# Nanobody edits against a DUF971 domain protein

The target was a DUF971 domain-containing protein from a Chloroflexota bacterium. Its site comprised a strand near the start of the chain and a neighbouring, largely hydrophobic surface.

Target sequence: MMEITWEDGTRSTYSGEQLRWACPCAECRGEAGMAGRLSRVKSLSDAELKIRDVTLVGQYALQIAFESGHATGIYTFSLLRHLMT

Starting nanobody: QVQLQESGGGLVQAGGSLRLSCAASGSIFSNNALGWYRQAPGKEREFVAGINVTGFTIYADSVKGRFTISRDNAKNTVYLQMNSLKPEDTAVYYCAVGPATGSGKIFVFLSNGEYWGQGTQVTVSS

Predicted starting complex, target first:
């Protein structure tokens, strides 16, 4: 689980599964009319769903690394609020 | 591998002071935000204070003006100076590492057990 305490004091909680399936990177989501990798699979391993690390990107996003080594997803704070509002 | 060790808890009379210490190992200290949470019996764990890698500090409203968080980068240690303690401050205090630094007043935190200390009891008698 990842927890965020926002500026207004509210808390948001995210499972690794929720974040992995919502990964915004081009490989996972696809781009330019190409289907992403996640649209082609029905399930992911535990390692692909377990958060290993989270790193701040600029002032607007988090990079989330999973135990599988997948770390190309950059989750904006706007996206993260949308996922849990 | 993250290891967090809290110390400095104990029994203190209301109005008294305590300083909690949290020693962190490895490079996790230098690359992450560190903070304090507390949990009273029968209550959910609550945020107390945090300090990011740039030194920016955040406090829960209930402790502002009474508690001060600081860091000693040479010792990989975070401190929580608690002054003017009240009985409602009685709780187990946990040190936590946030694997990301929040910008401004945002504090990001993973809940898996490897990012938490084992806790130190603070008891404030009236």
């Amino acid at each position: 689980m990842m927890e965020i305490t926002w500026e207004d004091g509210t808390r948001s909680t995210y499972s690794g599964e929720q974040l992995r399936w919502a990964c915004p990177c081009a490989e996972c989501r696809g781009e330019a009319g190409m289907a992403g990798r996640l649209s082609r699979v029905k399930s992911l391993s535990d390692a692909e769903l377990k958060i290993r690390d989270v790193t701040l990107v600029g002032q607007y996003a988090l990079q989330i690394a999973f135990e599988s080594g997948h770390a190309t997803g950059i989750y904006t704070f706007s996206l993260l609020r949308h996922l849990m509002t | 591998q993250v290891q967090l060790q809290e110390s400095g808890g104990g029994l203190v009379q209301a109005g008294g002071s305590l300083r909690l210490s949290c020693a962190a190992s490895g490079s996790i200290f230098s690359n992450n935000a560190l903070g304090w949470y507390r949990q009273a019996p029968g209550k959910e764990r609550e945020f107390v204070a945090g300090i990011n890698v740039t030194g920016f500090t955040i406090y829960a409203d209930s402790v502002k003006g009474r508690f001060t968080i600081s860091r000693d980068n040479a010792k990989n240690t975070v401190y929580l100076q608690m002054n003017s303690l009240k009985p409602e401050d009685t709780a187990v205090y946990y040190c936590a590492v946030g694997p990301a630094t929040g910008s401004g007043k945002i504090f990001v935190f993973l809940s898996n057990g490897e990012y938490w200390g084992q806790g130190t009891q603070v008891t404030v008698s009236s």

Numbering is sequential along each chain, with no antibody scheme. All edits were to the nanobody, whose CDR3 loop initially paired with the target's strand. Structures and binding changes all came from computational prediction, not laboratory measurement.

## The CDR3 strand and its surroundings

The first mutant combined L110Y and N112K. Leu110 had packed against target Met2, Ile51 and Val54, while Asn112 grazed target Ile51. Predicted binding was weaker. No reliable pose emerged; tyrosine may have suited this hydrophobic patch less well than leucine.

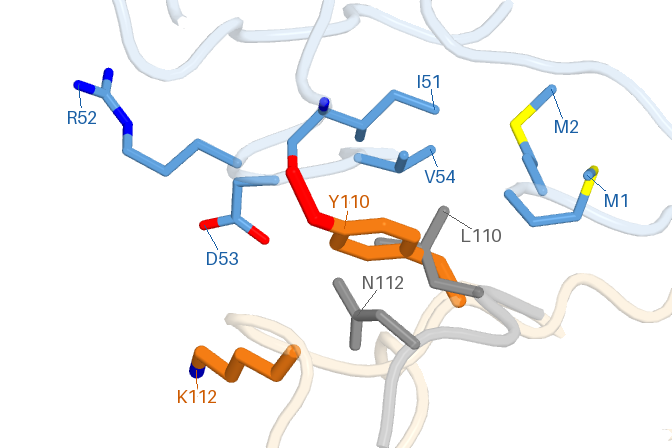
L110Y and N112K near target Met2, Ile51 and Val54, with old side chains gray, new ones orange and target residues blue. Each close-up shows one of several predicted models, with close polar atoms joined by dashes; some don't hold up in repeat predictions, and the text doesn't count them.

Next came I58E and P99V. Ile58, in CDR2, had no consistent contact, and Pro99 brushed target Val54. The pair was predicted to stabilize the complex greatly and became the best design so far. Glu58 packed on target Thr5, and Val99 lightly touched target Val54 and Leu62. Nanobody Asn31, Thr101 and Gly102 also reached target Leu56, Phe77 and Gln59, respectively. Removing proline's backbone constraint may have let CDR3 settle, though neither edit was tested alone.

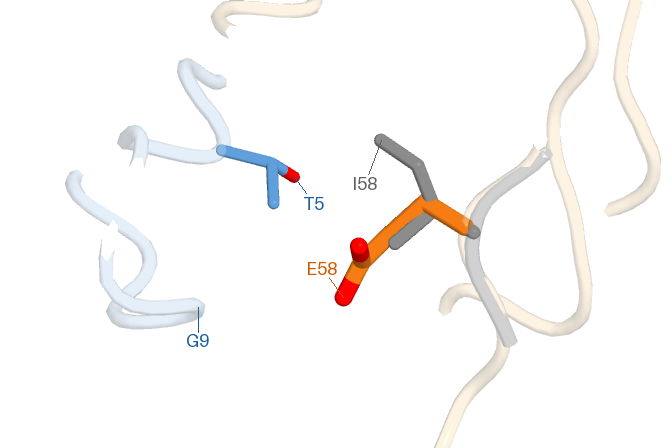
I58E near target Thr5 and Gly9, with the old binder laid onto the new pose.

S103R and F109D replaced a serine that skimmed target Gln59 and a phenylalanine whose backbone paired with target Glu3. Predicted binding was much weaker, and the pose was uncertain. Aspartate favors strands poorly and may have been repelled by Glu3.

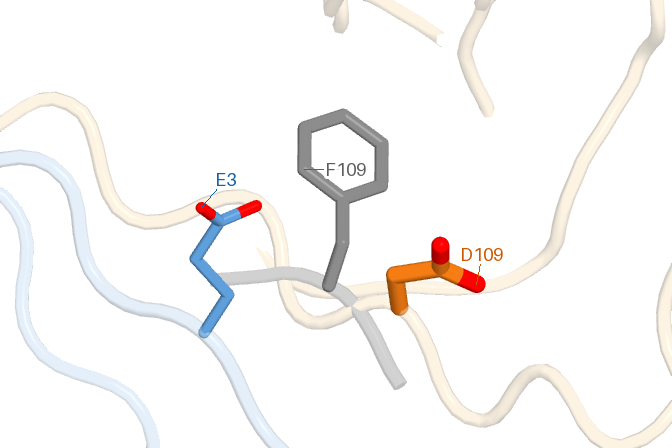
F109D beside target Glu3.

F107V and S111D altered residues hydrogen-bonded to the backbones of target Thr5 and Met1, respectively. This mutant was predicted to destabilize the complex severely. With no trustworthy pose, losing the aromatic ring and disturbing the Met1 bonds both remained possible causes.

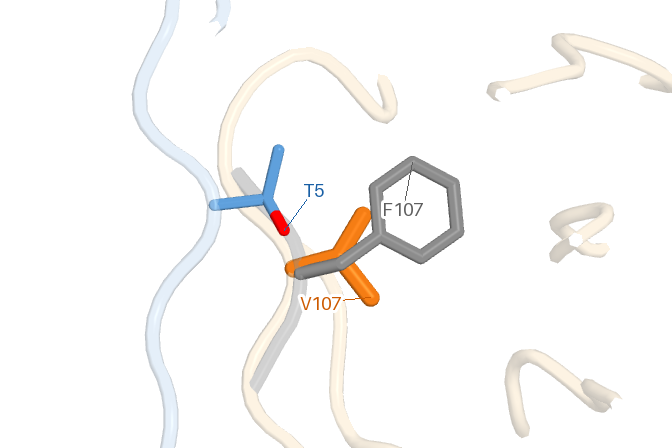
F107V beside target Thr5.

E58I restored the original isoleucine, alongside K105R. Glu58 had rested on target Thr5, while Lys105 packed on target Glu7 and paired with its backbone. Predicted binding was stronger, making this the best design so far. Both new residues kept those contacts, although nanobody Asn31 left target Leu56 and Ile106 left target Glu7. Arginine's reach, or removing a negative charge near Glu7, may have helped.

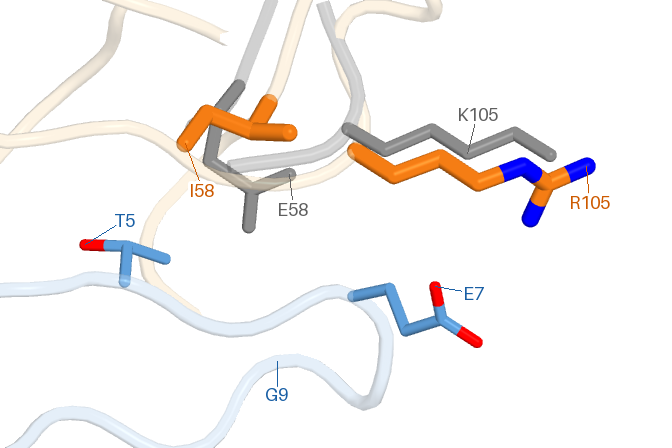
K105R and E58I near target Thr5, Glu7 and Gly9.

## The Phe77 patch and the strand's flanks

A100D and T101L changed an alanine grazing target Leu56 and a threonine packed on target Phe77. Predicted binding became far weaker. No dependable pose was found, but a charge beside this hydrophobic patch could have been costly, as could losing threonine.

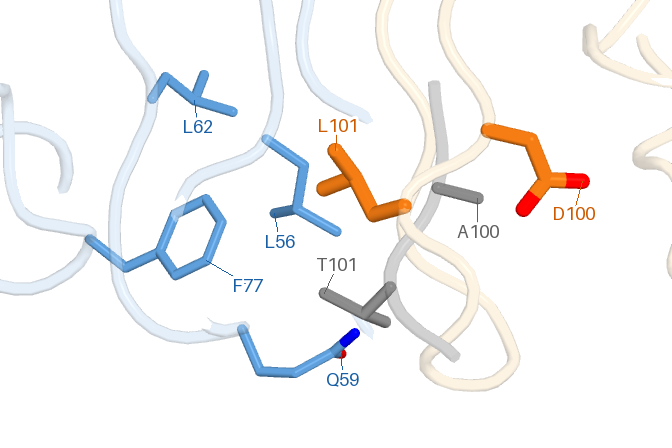
T101L and A100D near target Leu56, Gln59, Leu62 and Phe77.

In the mutant carrying F107Q and Y115W, Phe107 had paired with target Thr5, and Tyr115 had hydrogen-bonded to target Asp53 and the Arg52 backbone. The edits were predicted to destabilize the complex. Gln107 kept the pairing, while Trp115 packed on Asp53 without either hydrogen bond, so losing tyrosine's hydroxyl may have contributed.

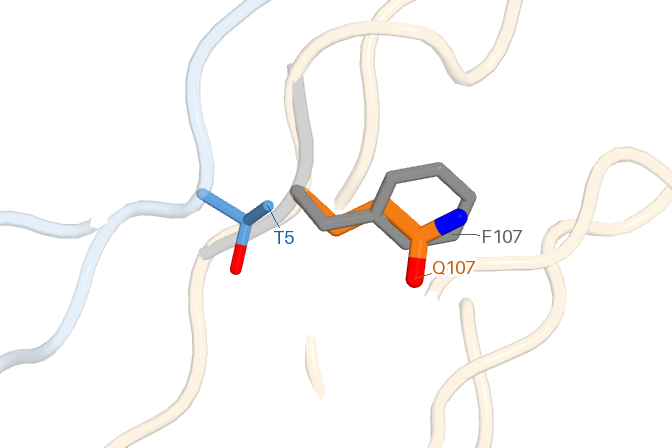
F107Q beside target Thr5.

T101L returned with N112D. Thr101 had lain against target Phe77, and Asn112 had bonded to the target's Ile51 backbone. Predicted binding was much weaker. Leu101 touched both Leu56 and Phe77 of the target, but nanobody Gly102 lost its bond to target Gln59, and Asp112 switched to the target's Met1 backbone. The added packing apparently did not offset these rearrangements.

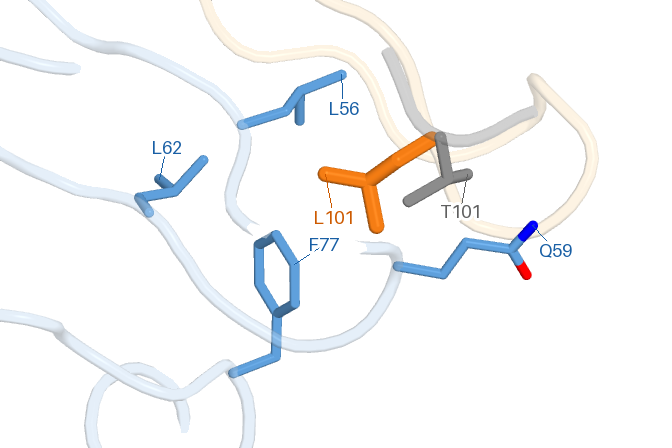
T101L near target Leu56, Gln59 and Phe77.

T101V and L110Y replaced the threonine on target Phe77 and the leucine against target Met2, Ile51, Asp53 and Val54. A large destabilization was predicted. Val101 added packing on target Leu56, and Tyr110 kept leucine's partners and hydrogen-bonded to Asp53. However, nanobody Ile106 left Phe77, Ser111 lost a bond to target Met1, and Tyr115 lost its bond to Asp53. The larger ring may have displaced neighbouring contacts.

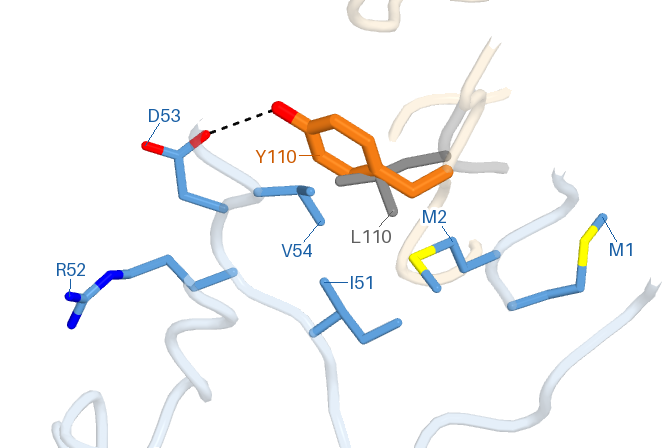
L110Y among target Met2, Ile51, Asp53 and Val54.

G102R and F107M altered residues whose backbones bonded to target Gln59 and Thr5, respectively. Predicted binding was weaker. Both bonds survived, but nanobody Asn112 and Tyr115 lost theirs to the backbones of target Ile51 and Arg52. The local contacts did not explain these distant losses.

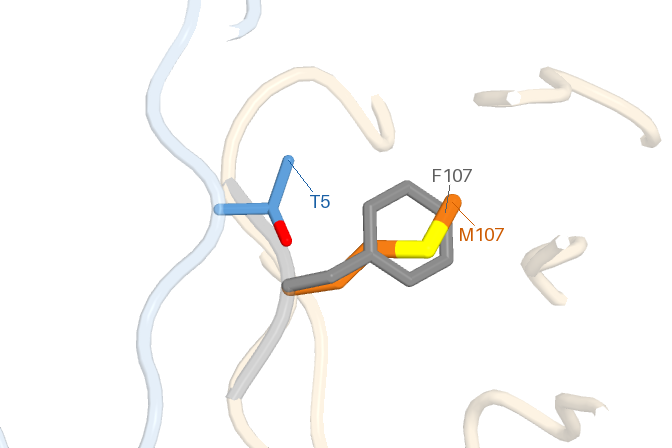
F107M beside target Thr5.

## Side chains along the paired strand

G102S came with V108L. Gly102 had bonded to target Gln59, and Val108 had nestled among target Met2, Ile4 and Leu62. The mutant was predicted to destabilize the complex greatly and yielded no reliable pose. Leucine is longer and less strand-favoring than valine, so it may have fitted poorly.

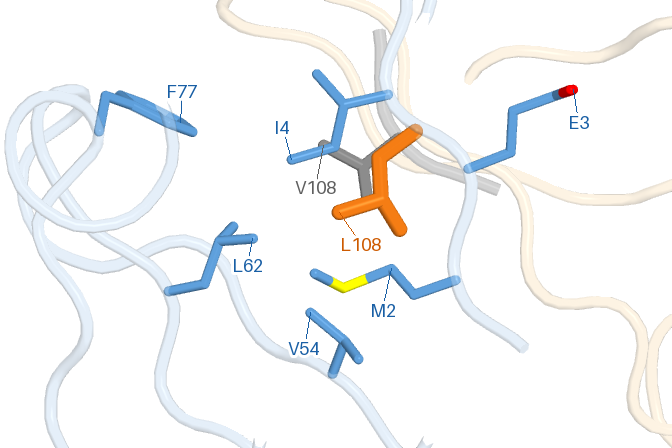
V108L among target Met2, Ile4 and Leu62.

F107Y and F109D changed the phenylalanines paired with target Thr5 and Glu3. Predicted binding was far weaker, with the pose unresolved. This second loss involving Asp109 fitted the idea of repulsion from Glu3, without isolating it.

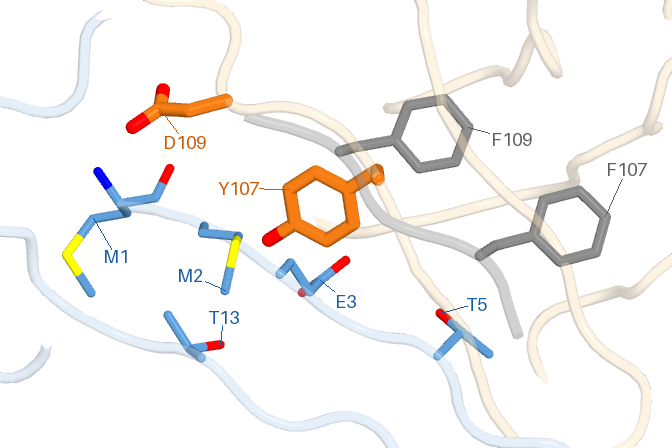
F107Y and F109D near target Glu3 and Thr5, with the mutant laid onto the earlier design's pose.

R105F and L110G removed the arginine against target Glu7 and the leucine on the target's Met2–Ile51–Val54 patch. Together they were predicted to destabilize the complex severely. No convincing pose remained; glycine probably left the patch uncovered, and phenylalanine could not complement Glu7's charge.

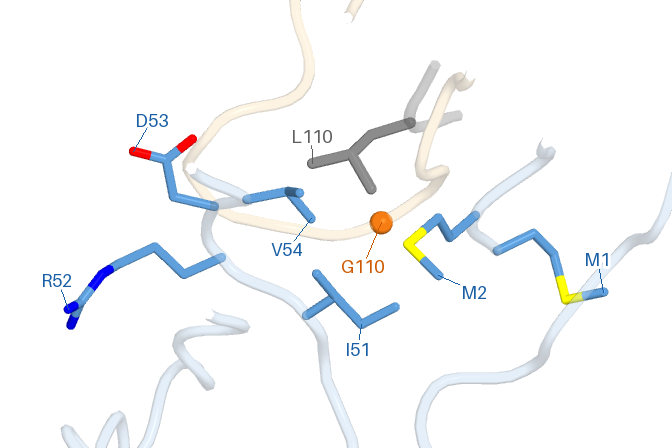
L110G near target Met2, Ile51 and Val54, with the mutant laid onto the earlier design's pose.

## The CDR3 turn and its neighbours

G55R, in CDR2, and G104L replaced glycines that had no lasting target contact. Predicted binding was stronger, and this became the best design so far. Arg55 made no consistent contact, but Leu104 packed on target Leu56, Gln59 and Phe77, as nanobody Thr101 left Phe77 and Gly102 released Gln59. Nanobody Val99 and Phe107 gained packing on target Val54 and Thr5, respectively. Leucine covering the hydrophobic patch was the likelier explanation, though it was not tested separately.

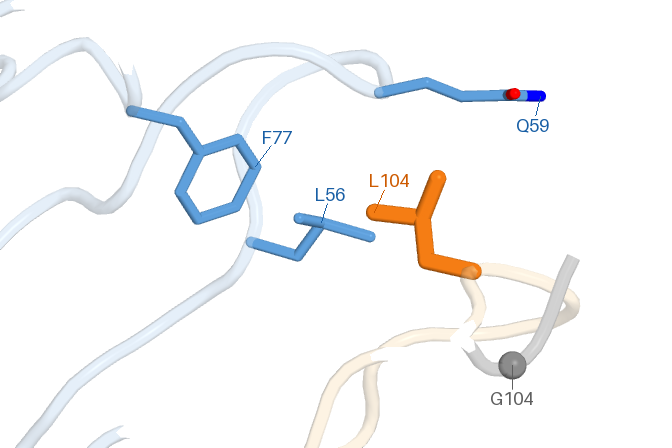
G104L near target Leu56, Gln59 and Phe77.

G102L and Y115E changed residues that now only brushed the target, Gly102 at Leu56 and Tyr115 at Arg52 and Asp53. The pair was predicted to destabilize the complex. Leu102's backbone bonded to target Gln59, and Glu115 had no persistent contact. Nanobody Thr101 took over target Leu56 and Gln59 from Leu104, suggesting that the turn had shifted unfavorably.

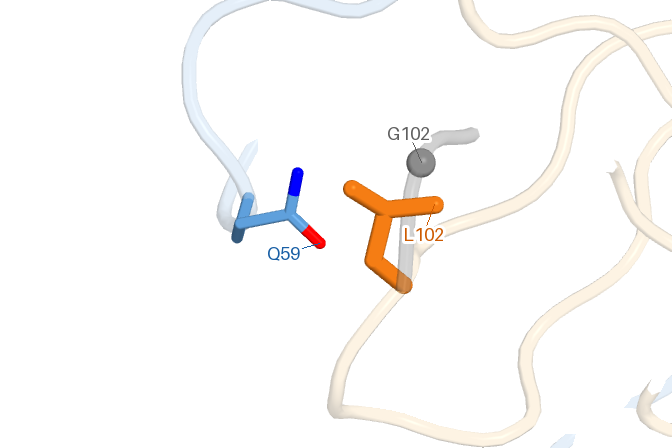
G102L beside target Gln59.

I106W accompanied F107Y. Ile106 had packed on target Trp6 and Phe77, and Phe107 had paired with and packed on target Thr5. Predicted binding was much weaker. No credible pose emerged; tryptophan may have been too bulky, though tyrosine could also have contributed.

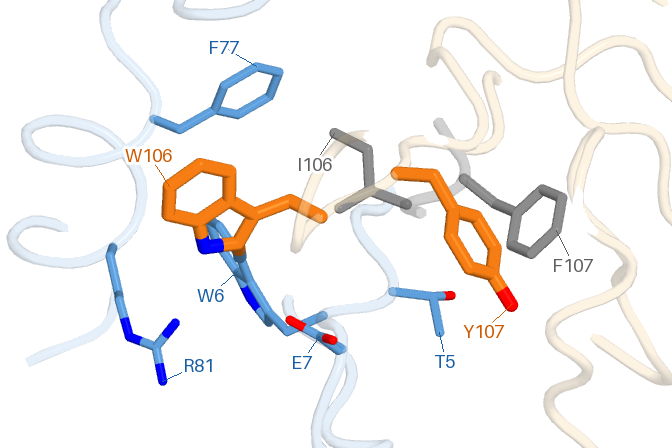
I106W and F107Y near target Thr5, Trp6 and Phe77.

## The whole interface

The best design overall carried G55R, P99V, G104L and K105R, and its predicted binding was much stronger than the starting nanobody's.

Its sequence: QVQLQESGGGLVQAGGSLRLSCAASGSIFSNNALGWYRQAPGKEREFVAGINVTRFTIYADSVKGRFTISRDNAKNTVYLQMNSLKPEDTAVYYCAVGVATGSLRIFVFLSNGEYWGQGTQVTVSS

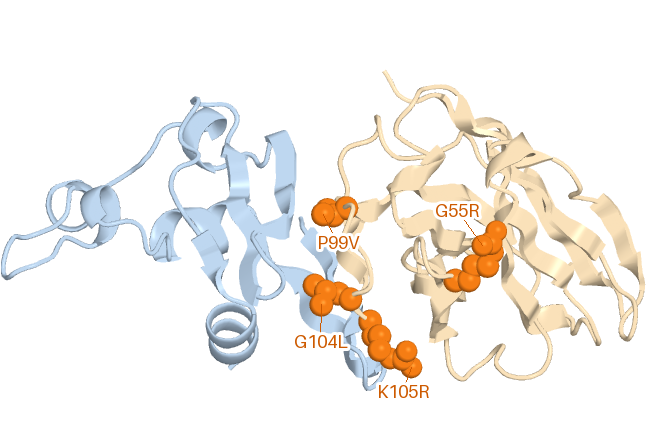
The final complex, with the target pale blue, the binder pale orange and side chains differing from the start as orange spheres.

The predictions favored a CDR3 strand pairing nanobody Arg105, Phe107, Phe109 and Ser111 with the backbones of target Glu7, Thr5, Glu3 and Met1. Arg105 also formed a salt bridge with Glu7, while nanobody Tyr37, Phe47 and Ile58 supported the target's strand.

Medium-sized aliphatic side chains suited the target's hydrophobic surface: Leu104 and Ile106 around Phe77, Val108 against Met2, Ile4 and Leu62, and Val99 and Leu110 around Val54. The predictions also favored keeping nanobody Thr101, Gly102, both strand phenylalanines, and Asn112 for its bond to target Ile51.

They disfavored aspartate at nanobody positions 100, 109, 111 and 112, larger side chains at 106, 108 and 110, and glycine at 110. Because edits always came in pairs, each of these preferences remains an inference.